The target is a DUF2508 family protein from Lacticaseibacillus saniviri, possibly a single domain of it: MFGRTKHQLKTQADQQLLEDIEEARLQIRLKRDLMTQMTDTDEQLKMSLLIQQGIFNFLYHQARVRQVSPKQVAAITAQRMNRDY

The starting design is a 91-residue minibinder: SSVEELKEELRRLLREFDEAVEELIEISEEEEDDEEDDEQYSEFKEIASALKAIIEKSDSEEALAEAKHQLRGFISILQAFIEAMKEEREG

Folding the sequences together gives this model.
Amino acid sequence: MFGRTKHQLKTQADQQLLEDIEEARLQIRLKRDLMTQMTDTDEQLKMSLLIQQGIFNFLYHQARVRQVSPKQVAAITAQRMNRDY
Amino acid sequence: SSVEELKEELRRLLREFDEAVEELIEISEEEEDDEEDDEQYSEFKEIASALKAIIEKSDSEEALAEAKHQLRGFISILQAFIEAMKEEREG
Repeated sequence: MFGRTKHQLKTQADQQLLEDIEEARLQIRLKRDLMTQMTDTDEQLKMSLLIQQGIFNFLYHQARVRQVSPKQVAAITAQRMNRDY
Repeated sequence: SSVEELKEELRRLLREFDEAVEELIEISEEEEDDEEDDEQYSEFKEIASALKAIIEKSDSEEALAEAKHQLRGFISILQAFIEAMKEEREG
């Protein structure tokens, strides 16, 4: 009983958002593979896609494991990436 | 040169990234192992290896500086989650 109803509703919303995140990850991967087939492509783009793929995959995993709102996970990511260092 | 300075900074950041990944693995091993976790950690290792290969061949200040900025962001995200996980276990 603990968390069951809330888990079911969250699971439906999480499934749609996780599908959207997975689609974004697949698009990033496809672009990376296409760039690998092109000539000496922009190494900045290659490295950026690798890092973004890692970030999205980590956040996707955390959203599933922690059962937290994907918006909250995305907000934490935006805040951390936009900090001046 | 600026390029060599950036490469050295990126080598240090890749070591920090590897350390953060190892810390995540240790935290996860205290719970039930999950095949999905193993795949994610393997993917992190592949990303670090691919980045290192590109970084060592690069002669672009712009590409290396941008990679430094983004990799710092990734590490910061990992460290924030590691700290949160440790606080949850302090109970």

The site is helical. The target's M47, I51, I55 and F58 form a hydrophobic strip, bordered by polar and charged residues such as S48, N57, H61, Q62, R64 and R66. The binder meets it mainly with helices 2 and 3. All structures and binding effects here come from computation, not experiment.

Each design is compared with its parent, the best design so far. Substituted positions always belong to the binder.

## Design 1: Q70→H

Q70, in helix 3, hydrogen-bonds to the target's S48 and lies against S48 and I51. The computed result for Q70→H is weaker binding. Histidine touches both residues but loses the hydrogen bond, perhaps because its rigid ring cannot place a polar atom where glutamine does. The parent stays.

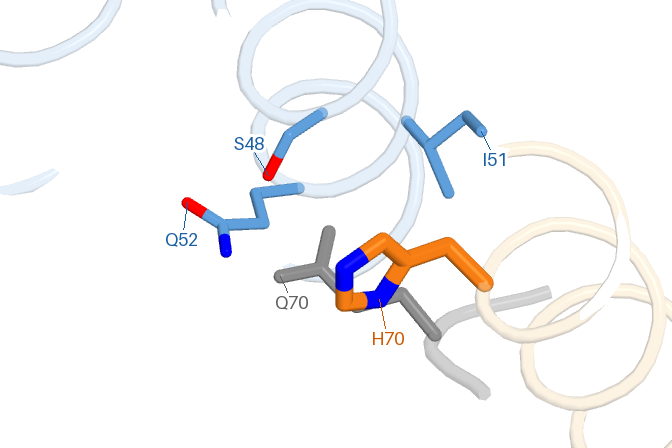
Q70→H beside target S48, I51 and Q52, with the old side chain gray, the new one orange and target residues blue. Only one of the repeated predictions is pictured each time, with dashes for its possible hydrogen bonds; the text goes by what most predictions agree on, which may be fewer bonds.

## Design 2: F74→Y and E88→R

In helix 3, F74 covers the target's I51, G54 and I55, while E88 forms a salt bridge with its R66. Together the substitutions leave predicted binding about where it was, and neither is kept. Tyrosine preserves the packing and adds a hydrogen bond to the G54 backbone, whereas arginine brings a like charge near R66. The effects may cancel, or both may be small.

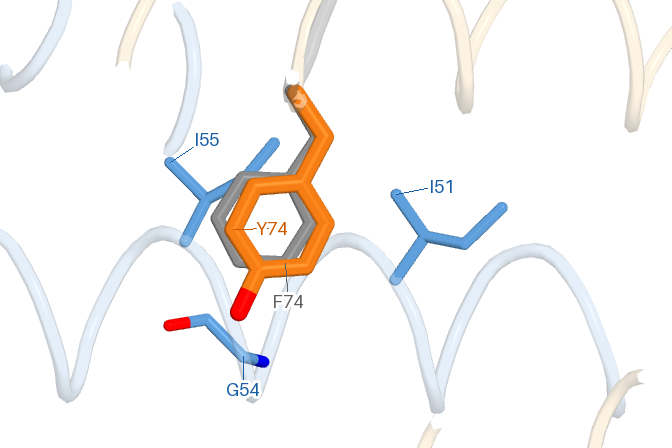
F74→Y with target I51, G54 and I55.

## Design 3: H69→Q and M85→Y

H69 has no stable target contact, and M85, further along helix 3, only grazes the target's Q62 and R66. The doubly substituted binder is expected to hold the target about as well as the parent, which stays. Q69 remains out of contact. Y85 hydrogen-bonds to Q62, but a bond at the rim may gain little over one to water.

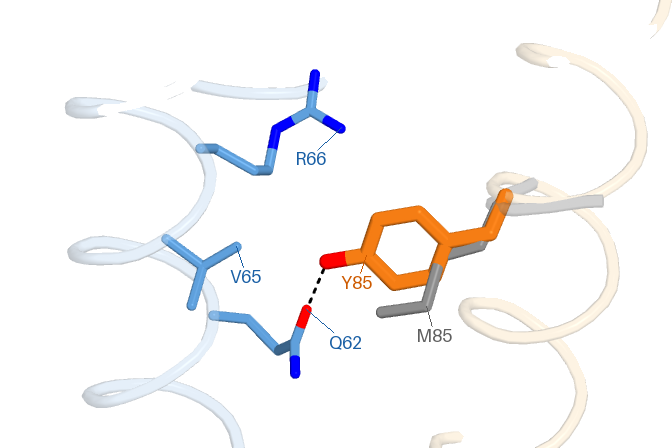
M85→Y with target Q62, V65 and R66.

## Design 4: G73→Y

G73, in helix 3, makes no lasting contact with the target. Following G73→Y, the target is predicted to be bound much as before. The ring reaches the target's I55, so there is room for bulk, but this added contact apparently contributes little. Glycine is retained.

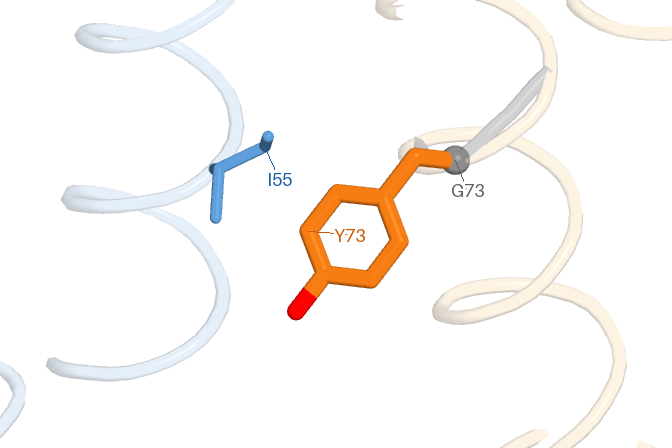
G73→Y with target I55.

## Design 5: F44→P

F44, in helix 2, rests against the target's F58. Modelling F44→P gives weaker binding, and it is discarded. Proline loses the aromatic contact, and the binder's E36, D37 and Q40 lose polar bonds to the target. Because proline lacks the backbone NH that a helix needs, it probably disturbs this whole stretch.

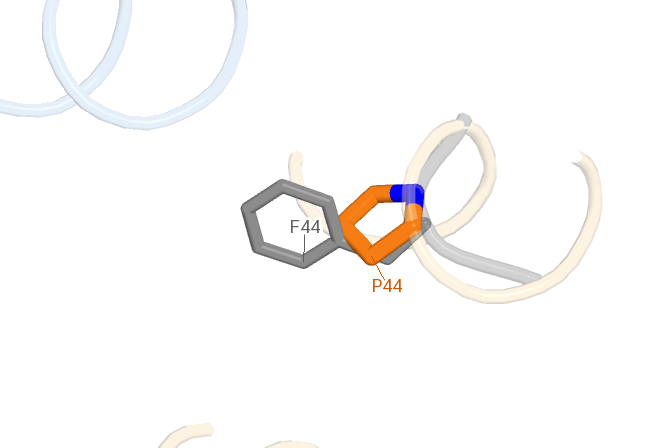
Close-up of F44→P, with no target residue near enough to draw.

## Design 6: Q40→L and F81→E

Q40, in helix 2, touches the target's F58 and H61 and hydrogen-bonds to the backbone of N57. F81, in helix 3, contacts the target's F58, L59, Q62 and R66. The two substitutions shift predicted binding favorably, and this design becomes the parent.

L40 gives up the hydrogen bond and lies against N57, F58 and H61. E81 still touches F58 and Q62, and adds a hydrogen bond to Q62 and a salt bridge with R66. Each plausibly suits its surroundings, leucine beside aromatic rings and glutamate at a positively charged edge, but their contributions cannot be separated.

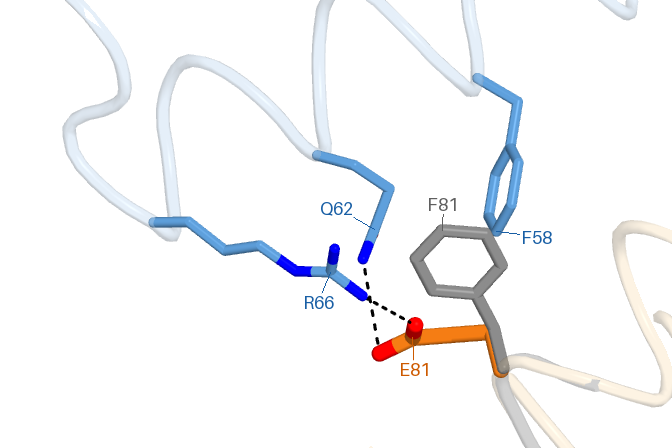
F81→E with target F58, Q62 and R66.

## Design 7: E36→Q and Q70→V

E36, in helix 2, pairs with the target's R64, and Q70 bonds to its S48 while touching I51. The binder bearing both substitutions is predicted to hold the target less well than the parent, and is dropped. Q36 has no stable contact, and V70 retains only I51. Either loss could matter, although losing the S48 hydrogen bond also accompanied the decline with histidine.

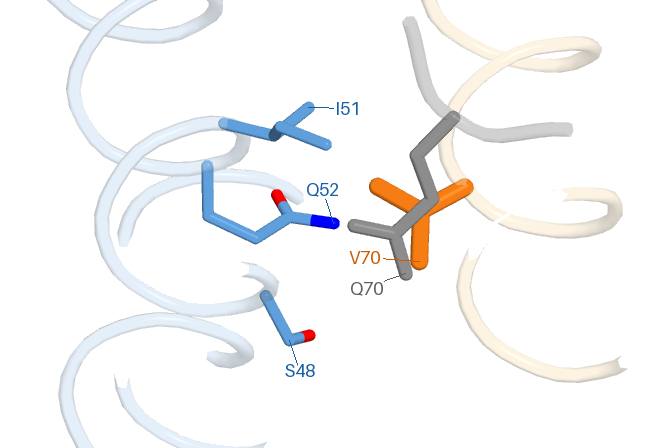
Q70→V with target S48, I51 and Q52.

## Design 8: A67→I

A67, in helix 3, touches the target's M47. After A67→I, the target is expected to be bound more tightly, and the substitution is carried forward. Isoleucine contacts both M47 and Q44, probably filling space that alanine leaves open. Nearby packing also rearranges: the binder's A50 moves from the target's L50 to M47, and its L51 loses the target's L50 and I51.

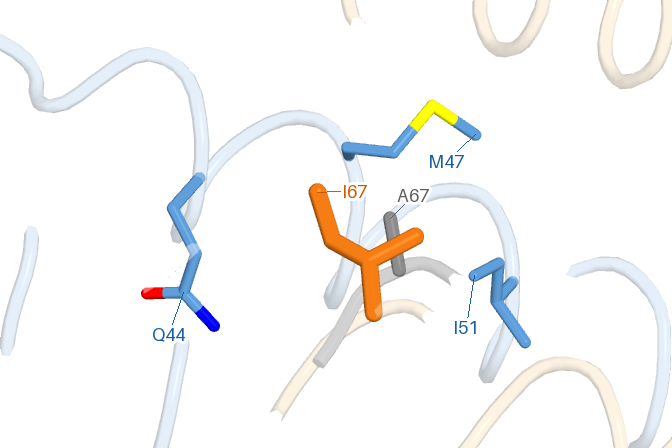
A67→I with target Q44, M47 and I51.

## Design 9: Q70→E and A80→R

Q70 still contacts the target's S48 and I51, while A80, also in helix 3, has no stable partner. The computation gives tighter binding for the pair, which joins the parent.

Glutamate, nearly the same shape as glutamine, preserves the packing and the S48 hydrogen bond while adding a salt bridge with the target's K31. R80 reaches the target's D20 to form another. Matching these charges beside the hydrophobic strip is the likely benefit, though neither substitution is tested alone.

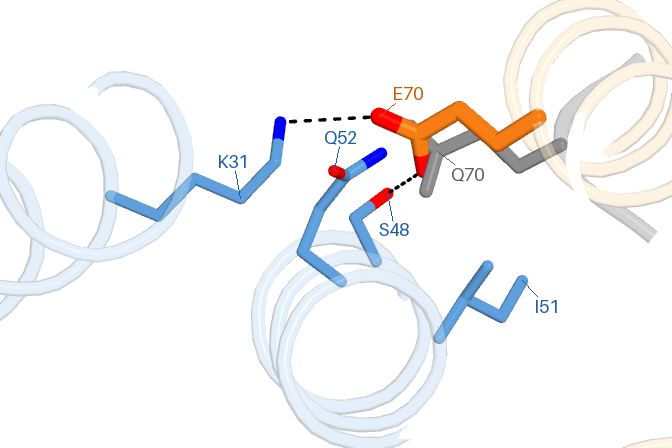
Q70→E with target K31, S48, I51 and Q52.

## Design 10: S28→L and E43→Q

S28, in helix 1, has no persistent target contact. The binder's E43, in helix 2, lies against the target's N57 and hydrogen-bonds to it. These substitutions leave modelled binding essentially unmoved and are not adopted. Q43 keeps both interactions, suggesting that they need no charge, and L28 reaches the target's H61 without evident benefit.

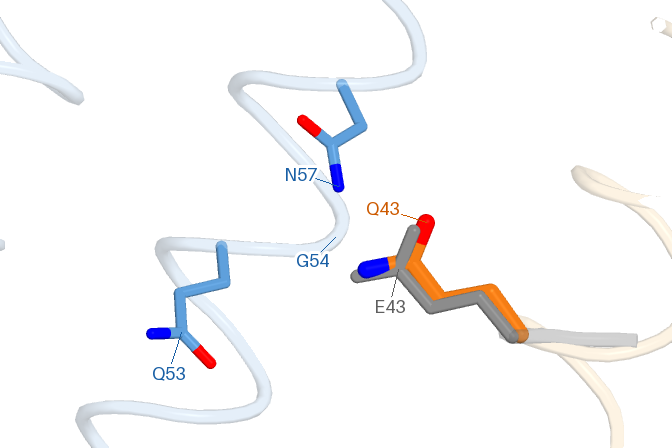
Binder E43→Q with target Q53, G54 and N57.

## Design 11: E43→Q and A50→D

The binder's E43 bonds to the target's N57, and A50, also in helix 2, touches its M47. With both replaced, the binder is predicted to perform about as well as the parent, which stays. Q43 again keeps the hydrogen bond, and D50 still touches M47. Position 50 may be exposed enough for a carboxylate to remain in water.

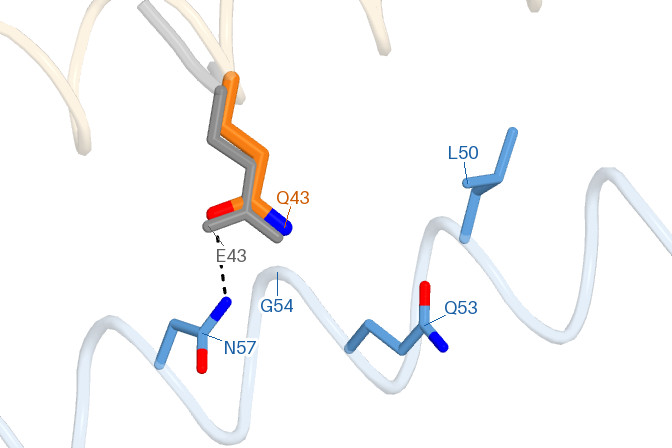
Binder E43→Q with target L50, Q53, G54 and N57.

## Design 12: E43→S and F44→Q

These neighbors in helix 2 contact the target's N57 and F58, respectively. Once they are replaced, the target is expected to be bound less well, so the parent is retained. Serine appears too short to reach N57, and Q44 of the binder trades packing on F58 for a hydrogen bond to the target's G54 backbone. The binder's E70 also loses its bridge to K31. Both replacements of F44 thus lose F58 and fare worse, although serine may contribute here.

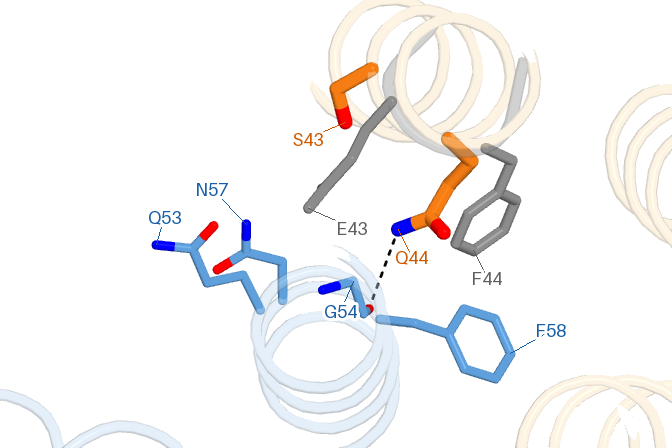
Binder F44→Q and E43→S with target Q53, G54, N57 and F58.

## Design 13: E32→S and E36→A

E32 sits in a loop without a stable target contact, and E36 pairs with the target's R64. Computed binding is roughly unaltered, and neither substitution is kept. S32 stays out of contact and A36 only brushes R64. That salt bridge therefore seems dispensable, which points toward Q70→V as the likelier cause of the decline in design 7.

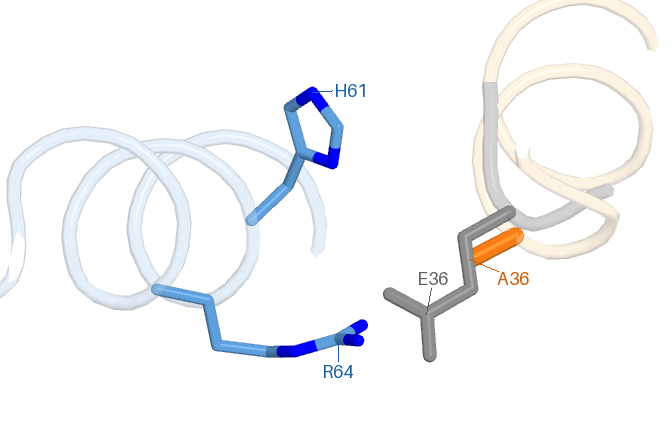
E36→A with target H61 and R64.

## Design 14: I54→F and G73→Y

I54, in helix 2, lies against the target's E43 and M47, while G73 has no stable contact. Introducing both rings leaves predicted binding near that of the parent, which stays. F54 additionally touches the target's Q44, and Y73 again meets its I55. The extra contacts alone do not explain why nothing is gained.

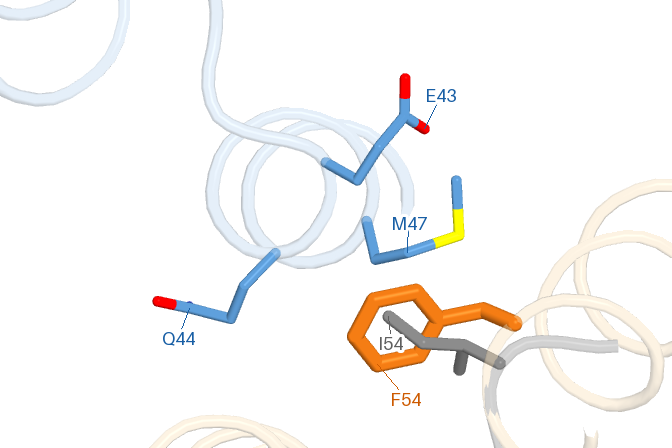
I54→F with target E43, Q44 and M47.

## Design 15: I54→F and I75→V

I54 contacts the target's E43 and M47, whereas I75, in helix 3, has no lasting partner on the target. This binder is expected to match the parent approximately and is not carried forward. F54 again adds the target's Q44, and V75 remains out of contact. Position 54 seems to accept either hydrophobic side chain.

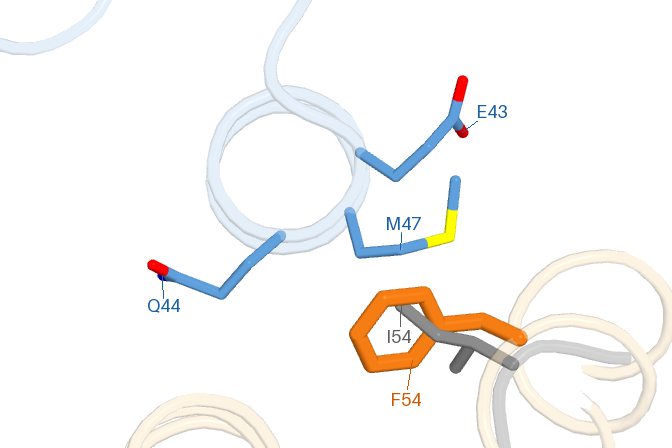
I54→F with target E43, Q44 and M47.

## Design 16: D37→T

D37, in helix 2, hydrogen-bonds to the target's H61. Following D37→T, the target is predicted to be bound about as well as before. Threonine makes only glancing contact with H61, so this peripheral bond probably contributes little. Aspartate is retained.

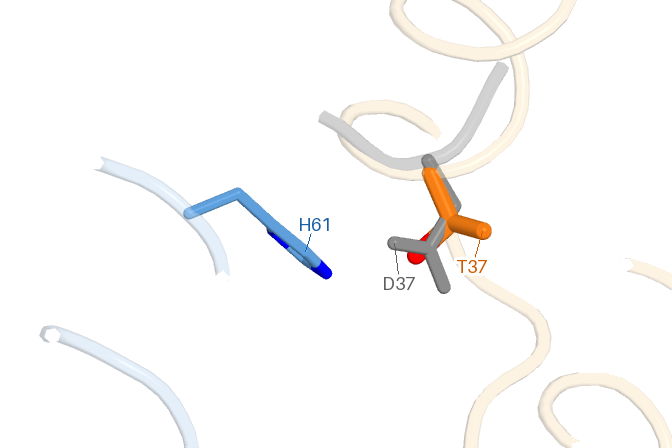
D37→T with target H61.

## Design 17: F74→M and E81→S

F74 spans the target's I51, G54 and I55. E81 touches its F58, hydrogen-bonds to Q62 and pairs with R66. The computed result is much weaker binding, and the parent stays.

Methionine keeps I51 and I55 but loses G54, where the absence of a side chain leaves room for a flat ring. Serine still touches F58 and Q62 but loses both polar bonds. Either change, or both, could account for the large decline.

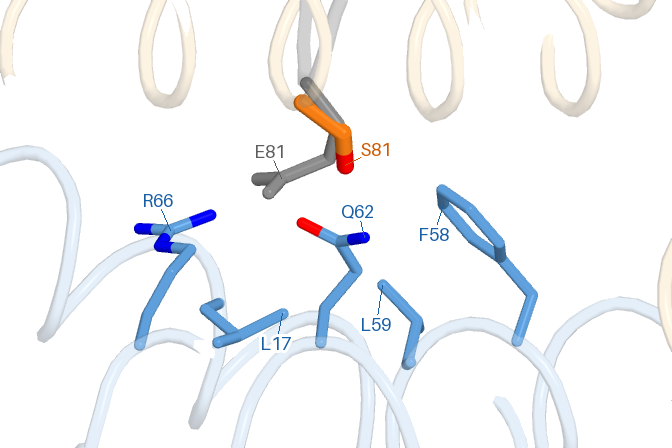
E81→S with target L17, F58, L59, Q62 and R66.

## What the target asks of a binder

The best overall is design 9, which carries Q40→L, A67→I, Q70→E, A80→R and F81→E: SSVEELKEELRRLLREFDEAVEELIEISEEEEDDEEDDELYSEFKEIASALKAIIEKSDSEEALAEIKHELRGFISILQREIEAMKEEREG

Its predicted binding is far better than that of the starting design, and its interface is modelled with confidence.

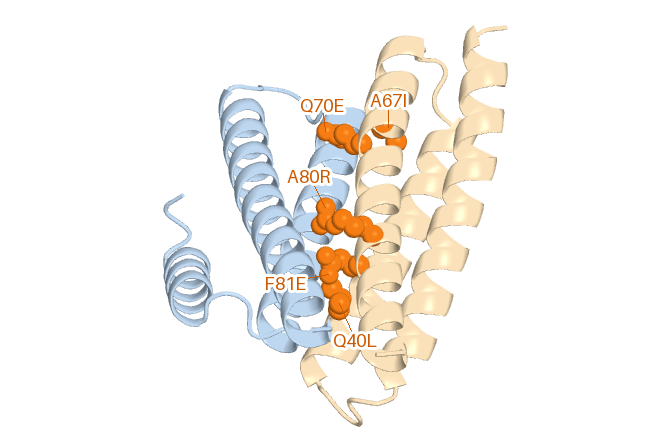
The final complex, with the target pale blue, the binder pale orange and side chains that differ from the start as orange spheres.

The predictions favor hydrophobic cover along the target's central strip. The binder's L24, L40, F44, I77 and L78 surround F58, an aromatic ring at 74 lies over I51, G54 and I55, and isoleucine at 67 meets Q44 and M47. Of the retained substitutions, only A67→I shows its benefit in isolation.

Beside the strip, the predictions favor long side chains of complementary charge: glutamate at 70 for the target's K31 and S48, arginine at 80 for D20, and glutamate at 81 for Q62 and R66. Glutamate or glutamine at 43 can serve the target's N57. Extra bulk at binder positions 28, 54, 73 and 85 brings no clear predicted gain, and the polar bonds from 36 and 37 appear optional.

The changes to avoid, by these predictions, are proline or loss of the ring at 44, a residue at 70 that gives up the bond to S48, and removal of the ring at 74 together with the carboxylate at 81.